The target was an AlpA family transcriptional regulator from Pseudomonadota.

Target sequence: MKQAVAEELARRQERRNARPTGTAQYLGVSLATLWRWHAERPDFPRARKIGPRATVWDLNEIDAWLNAQEQ

Starting nanobody (VHH), numbered sequentially along the chain: EVQLLESGGGEVQPGGSLRLSCAASGFTVSENMMSWYRQAPGKQREWVSIILPNGDTDYAESVKGRFTISRDNAKNTLYLQMSSLRAEDTAVYYCARLEPIAIDGYTDTIRYWGQGTLVTVKP

Predicted structure:
Amino acid sequence: MKQAVAEELARRQERRNARPTGTAQYLGVSLATLWRWHAERPDFPRARKIGPRATVWDLNEIDAWLNAQEQ
Amino acid sequence: EVQLLESGGGEVQPGGSLRLSCAASGFTVSENMMSWYRQAPGKQREWVSIILPNGDTDYAESVKGRFTISRDNAKNTLYLQMSSLRAEDTAVYYCARLEPIAIDGYTDTIRYWGQGTLVTVKP
Repeated sequence: MKQAVAEELARRQERRNARPTGTAQYLGVSLATLWRWHAERPDFPRARKIGPRATVWDLNEIDAWLNAQEQ
Repeated sequence: EVQLLESGGGEVQPGGSLRLSCAASGFTVSENMMSWYRQAPGKQREWVSIILPNGDTDYAESVKGRFTISRDNAKNTLYLQMSSLRAEDTAVYYCARLEPIAIDGYTDTIRYWGQGTLVTVKP
């Protein structure tokens, strides 16, 4: 596997943050459902504030949470 | 100061309707995530519905198709229209403002509660 592929994979890992709308789309739910889950499910991943108007989820944490739900 | 005052509770027959109101002060309802919760005797408080600033809504499965959350921006008031009421809907209903805040780089949600309004659906 070429180094360019490894760099692309690393870059994708670094950019697996999604804003609320993108996170909702990733999960296949409405934005209202996303915020309800954040508010009501203690085990649901916490969003992170990366700027004054920039709140994101780490989609790796979303994936981990989804795997835990399937157990 | 953030204040929420619920009203509109009362006794109804099964199948009846009620509209709950939540008058807000100290913040703008349409700019905030707003929710209704309820607590039946002897049970934990449970989520009922949410409305986002963009107008997007969600409902607990047990109330979908029977309850409608809405707001009146001119009156700074949140509503819950309840229809087809059942005995299991008997509870104290609470209005809440949900505010995401950053704590040590993570976002948590603070809830600002009203005092509640009692809804009793006769058996």

All structures and changes in binding described here came from computation, not from experiment.

The first round changed the binder's arginine 111 to tyrosine, in CDR3, and predicted binding was greatly reduced. Arg111 had formed a salt bridge with the target's Glu40 and a hydrogen bond to the backbone of its Ala39. The variant could not be placed reliably on the target, probably in part because a neutral ring cannot replace that charge pairing. The starting design remained the template.

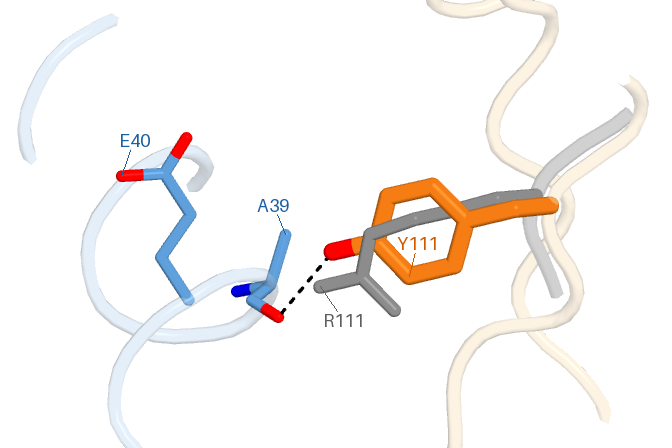
Arginine 111 to tyrosine, with the old side chain in gray, the new one in orange and the target's Ala39 and Glu40 in blue. Each close-up shows one of several predicted models, with close polar atoms joined by dashes; only those that persist from model to model count as bonds in the text.

Round two, glycine 105 to tyrosine in CDR3, weakened the modelled interaction and was dropped. Gly105 had only grazed target residues Ala47, Arg48 and Lys49, and no dependable binding mode emerged with tyrosine. The loop may have needed the small size or backbone freedom of glycine.

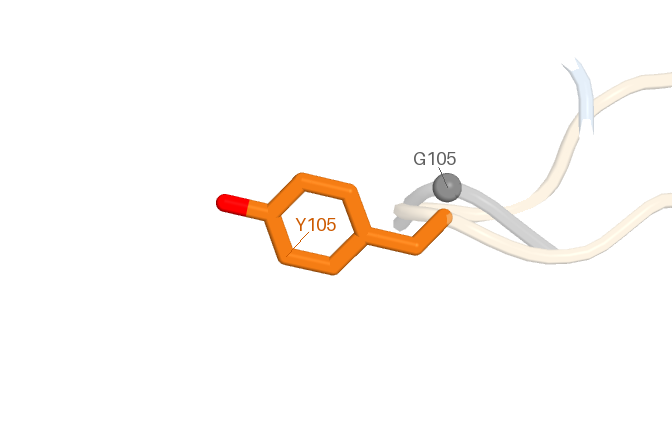
Glycine 105 to tyrosine, with no target residue near enough to be drawn.

Round three combined alanine 102 to tyrosine with tyrosine 106 to aspartate, both in CDR3, and was predicted to impair binding. Ala102 had rested against the target's Lys49, and Tyr106 against its Arg46 and Arg48. An acid might seem a natural partner for this basic patch, but the variant's placement was uncertain, and neither mutation could be blamed alone. Neither was kept.

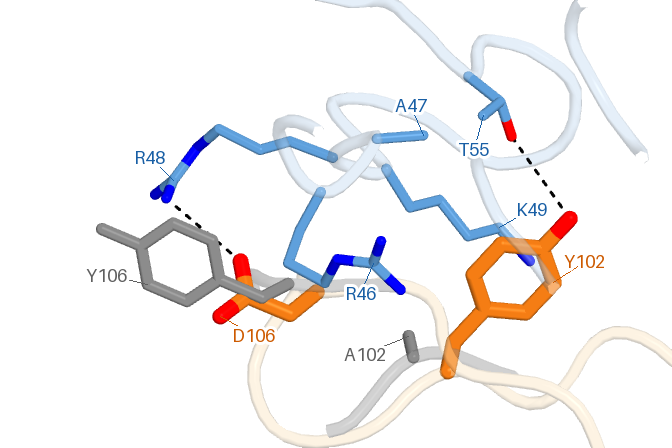
Alanine 102 to tyrosine and tyrosine 106 to aspartate, with target residues Arg46, Arg48, Lys49 and Thr55.

In round four, leucine 52 to isoleucine in CDR2 improved predicted binding. Leu52 had lain against Leu31, Ala32 and Trp35, a hydrophobic patch on a target helix, and Ile52 retained Leu31 and Ala32. The binder's Ile50 also lost its contact with Ala32, and its Asp56 stopped hydrogen bonding to the backbone of Leu31 and Ala32. These losses did not explain the gain, although a side chain branched closer to the backbone may have suited the local fold. This variant became the template.

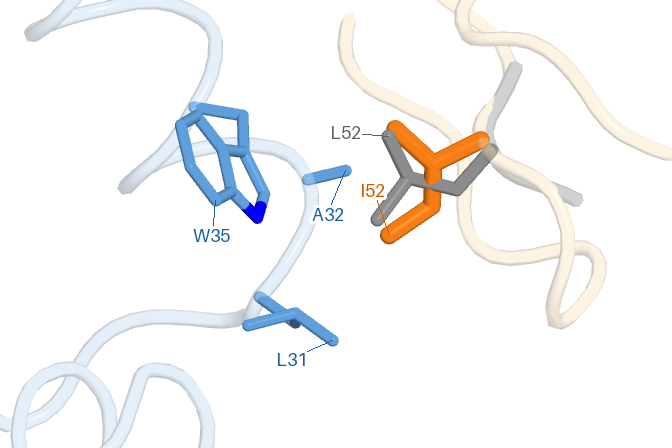
Leucine 52 to isoleucine, beside the target's Leu31, Ala32 and Trp35.

Round five paired asparagine 54 to proline with aspartate 58 to threonine in CDR2, and the modelled interaction became far weaker. Asn54 had merely brushed the target's Leu31. Asp58 had been much more involved, touching target Ala32 and Thr33, hydrogen bonding to Thr33 and forming a salt bridge with Arg36. Threonine removed that charge and proline restricted the backbone, so either could have accounted for the lack of a well-defined complex. The template stood.

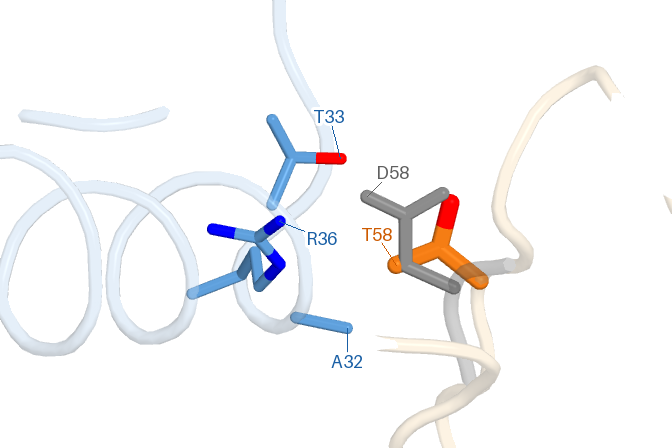
Aspartate 58 to threonine, with the target's Ala32, Thr33 and Arg36.

Round six changed only asparagine 54 to isoleucine, which sharply reduced predicted binding and was discarded. The marginal contact between Asn54 and the target's Leu31 hardly explained why no reliable complex resulted. Asparagine readily adopts turn conformations that isoleucine and proline disfavor, so it may have been supporting the shape of CDR2.

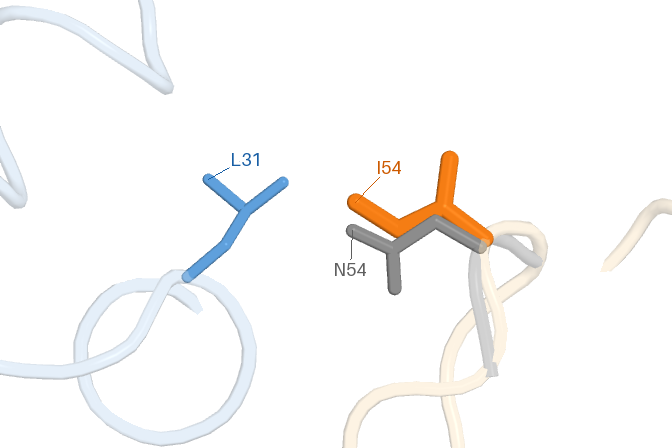
Asparagine 54 to isoleucine, overlaid on the template's pose near the target's Leu31.

Isoleucine 50 to tryptophan, in round seven, was predicted to impair binding severely. In the template, this CDR2 residue sat against the target's Arg36. The variant had no trustworthy docked arrangement, suggesting that an indole was too bulky to fit against the helix, and it was set aside.

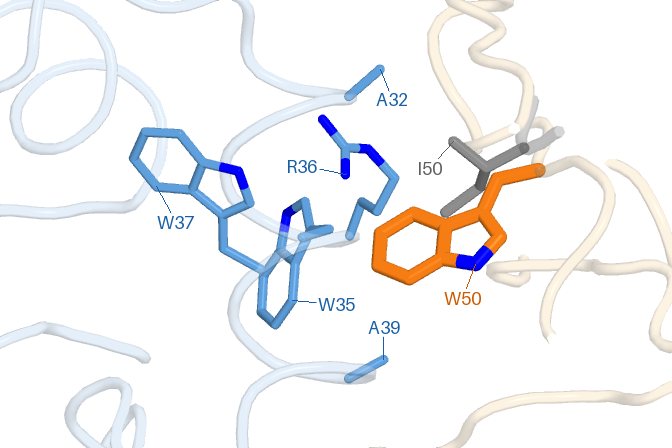
Isoleucine 50 to tryptophan, with target residues Ala32, Trp35, Arg36, Trp37 and Ala39.

Round eight changed isoleucine 50 to tyrosine, and the modelled interaction was again much weaker than the template's. With the complex poorly defined, nothing could be seen to replace the contact with target Arg36. The two aromatic substitutions together pointed to a space better suited to a compact aliphatic side chain, and Ile50 stayed.

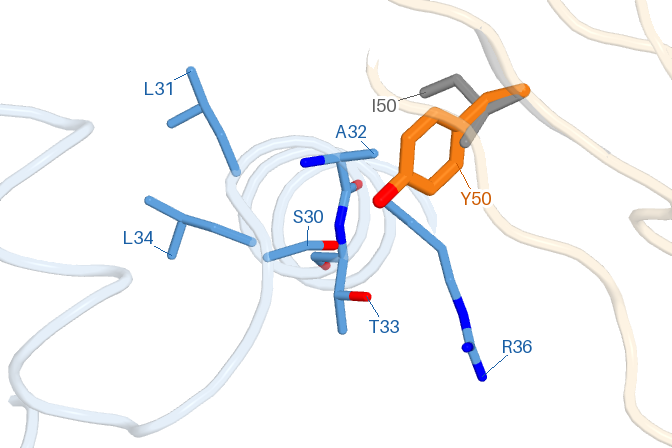
Isoleucine 50 to tyrosine, overlaid on the template's pose with target residues Ser30 through Leu34 and Arg36.

With tyrosine 106 to leucine in round nine, the modelled interaction grew stronger. Tyr106 had by then been leaning on the target's Arg46, whereas Leu106 lay against its Arg48. Nearby in CDR3, Thr109 lost a hydrogen bond to target His38. Leucine may have fitted the hydrocarbon part of the arginine side chain better, offering a nonpolar surface that the earlier aspartate lacked. The mutation joined Ile52 in the template.

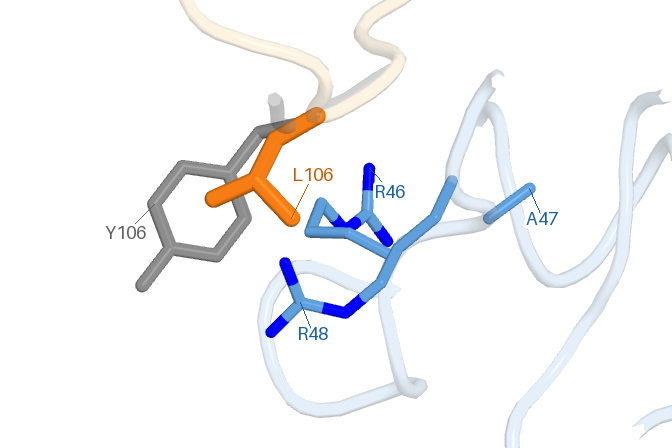
Tyrosine 106 to leucine, beside the target's Arg46, Ala47 and Arg48.

Round ten, alanine 102 to tryptophan, reduced predicted binding. Trp102 preserved the contact with target Lys49 and also reached Thr55. The binder's Thr107 and Thr109 gained hydrogen bonds to target His38, while the bond from the Thr107 backbone to that histidine disappeared. The large ring may have shifted CDR3 at a cost that the added contacts did not repay. Ala102 was retained.

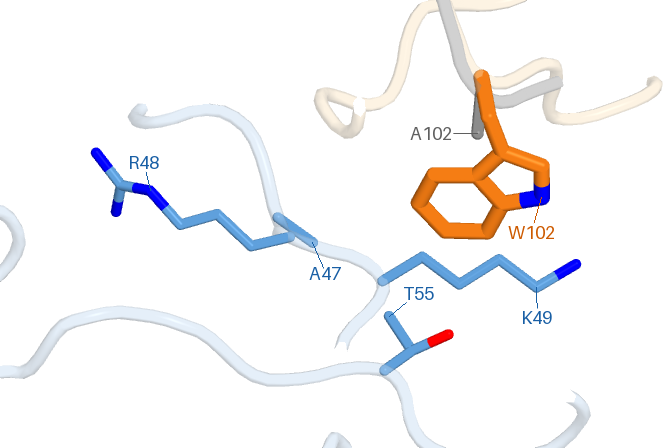
Alanine 102 to tryptophan, with target residues Ala47, Arg48, Lys49 and Thr55.

Round eleven brought proline 100 to asparagine together with threonine 107 to isoleucine, both in CDR3, and predicted binding improved. Asn100 lay against the target's Trp35, as proline had. Ile107 kept the packing and backbone hydrogen bonds with target His38 and Ala47, but lacked the hydroxyl that had also bonded to the Ala47 backbone. The salt bridge between binder Asp108 and target Arg46 was lost as well. A less constrained loop or better nonpolar packing could have outweighed these losses, but the two mutations were never separated. Both entered the template.

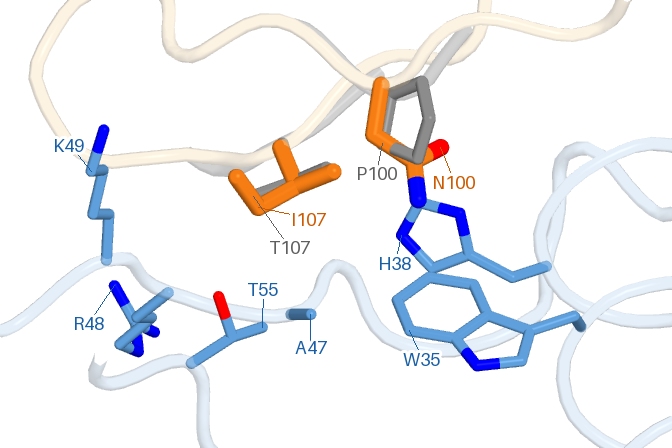
Proline 100 to asparagine and threonine 107 to isoleucine, with target residues including Trp35, His38 and Ala47.

In round twelve, threonine 57 to phenylalanine in CDR2 left predicted binding essentially unchanged. Both residues only skimmed the target's Ser30 and Ala32, so the ring apparently found no surface to cover. The binder's Asp58 lost its packing against target Thr33 with little evident effect. The mutation was not adopted.

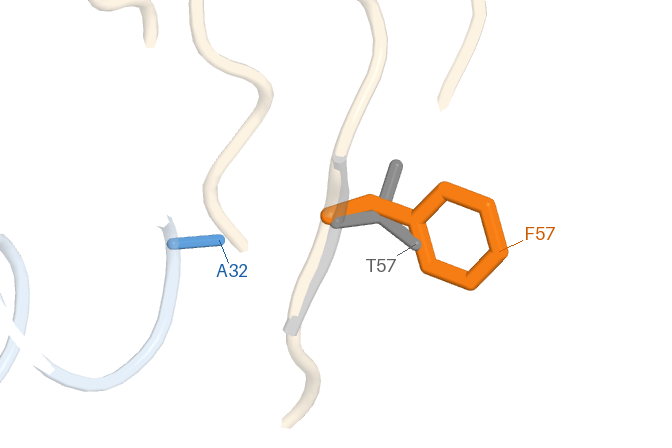
Threonine 57 to phenylalanine, near the target's Ala32.

Round thirteen changed aspartate 56 to isoleucine in CDR2, making the modelled interaction far weaker. Asp56 had only glancing contact with target Ser30, Leu31 and Ala32 in this template, too little to explain why the variant lacked a credible bound position. Its charge or its influence on the CDR2 turn may have mattered, and it stayed in place.

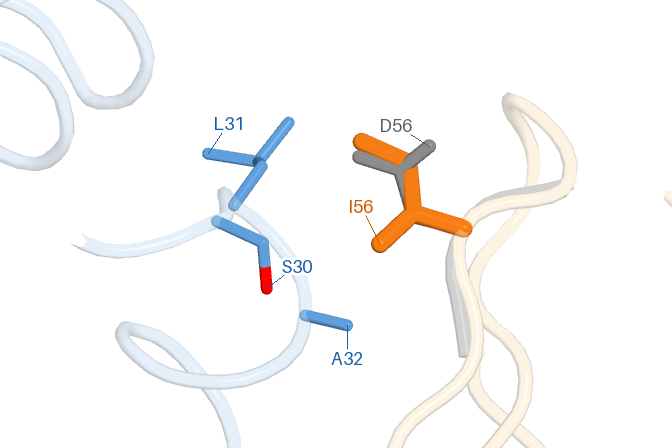
Aspartate 56 to isoleucine, overlaid on the template's pose beside the target's Ser30, Leu31 and Ala32.

Valine 29 to leucine, in round fourteen, made no appreciable difference to predicted binding. Neither side chain at this CDR1 position engaged the target consistently, which fitted a conservative change outside the contact surface. The template kept valine.

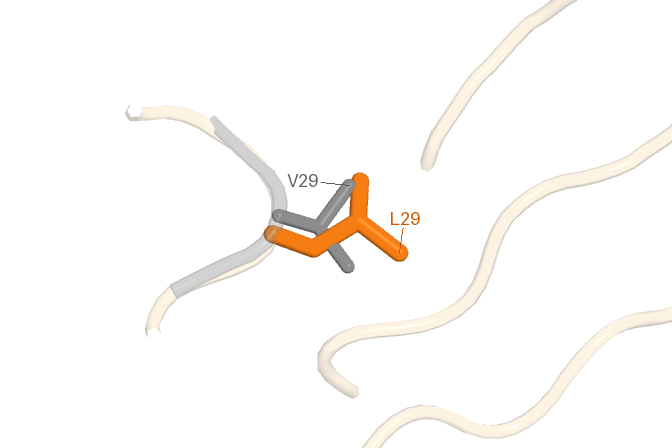
Valine 29 to leucine, with no target residue close enough to appear.

Round fifteen changed threonine 57 to aspartate, and the modelled interaction held about level. Asp57 stayed at the fringe of the target's Ser30 and Ala32, as threonine had. Having tolerated both a ring and a charge, the position seemed to contribute little, and the template was left as it was.

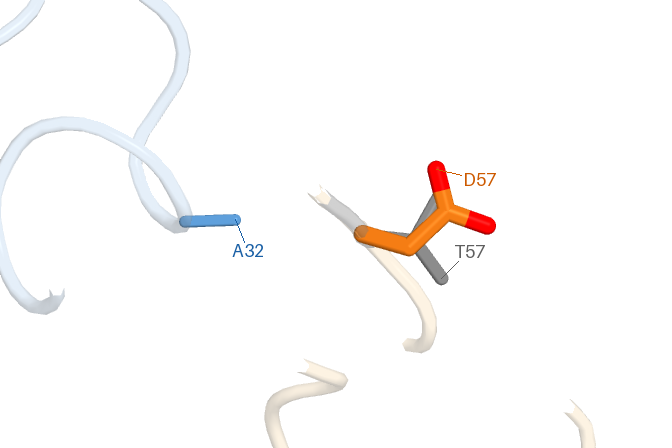
Threonine 57 to aspartate, near the target's Ala32.

In round sixteen, isoleucine 52 to proline was predicted to impair binding greatly. Pro52 still touched the target's Ala32 but no longer reached its Leu31, and the binder's framework residue Trp47 lost contact with target Glu40. Proline probably covered less of the hydrophobic patch than leucine or isoleucine, and may also have distorted the backbone. It was rejected.

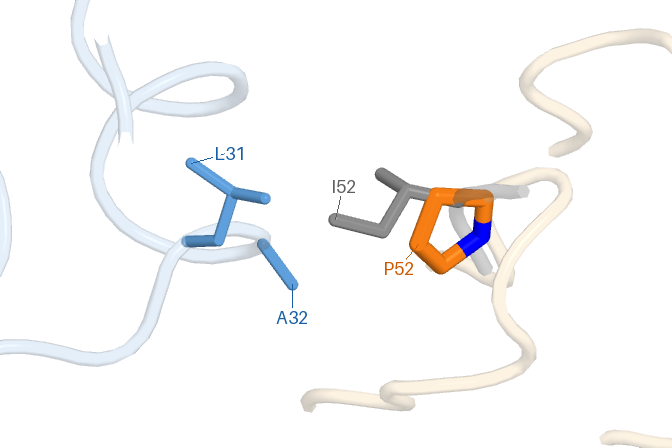
Isoleucine 52 to proline, beside the target's Leu31 and Ala32.

The best design was therefore the template from round eleven, with predicted binding far better than at the start and a confidently modelled interface. It carried leucine 52 to isoleucine, proline 100 to asparagine, tyrosine 106 to leucine and threonine 107 to isoleucine.

Final sequence: EVQLLESGGGEVQPGGSLRLSCAASGFTVSENMMSWYRQAPGKQREWVSIIIPNGDTDYAESVKGRFTISRDNAKNTLYLQMSSLRAEDTAVYYCARLENIAIDGLIDTIRYWGQGTLVTVKP

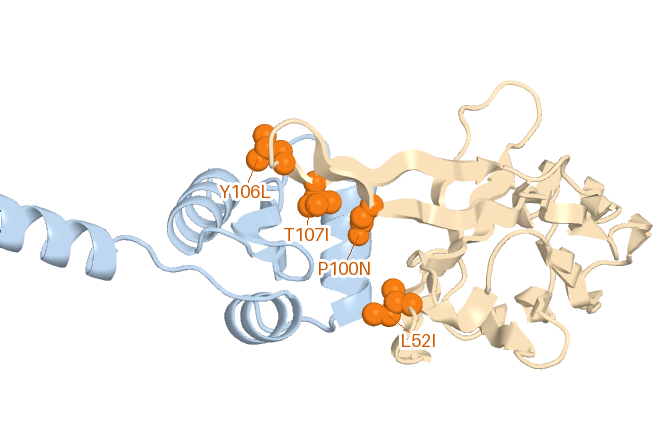
The whole final complex, with the target in pale blue, the binder in pale orange and the side chains that differ from the start as orange spheres.

Along the target's helix, the predictions favored complementary charges and compact hydrophobic side chains. The binder's Arg111 paired with target Glu40, supported by framework residues Tyr37 and Trp47. Its Asp58 paired with target Arg36, although that aspartate was never mutated alone. Isoleucine was the preferred residue of those tried at binder positions 50 and 52, facing target Arg36 and the Leu31 and Ala32 patch respectively, while binder Met33 and Asn100 covered target Trp35.

Against the target's Arg46 through Lys49, the models favored a CDR3 with small residues at 102 and 105, leucine at 106, and Ile107 in combination with Asn100. Backbone hydrogen bonds joined binder Gly105 to target Lys49, and binder Ile107 to target His38 and Ala47. The predictions argued against aromatic residues at binder positions 50, 102 and 105, proline at 52, isoleucine in place of the polar Asn54 or Asp56, and giving up the arginine at 111. The changes tried at 29 and 57 were tolerated but offered no predicted gain.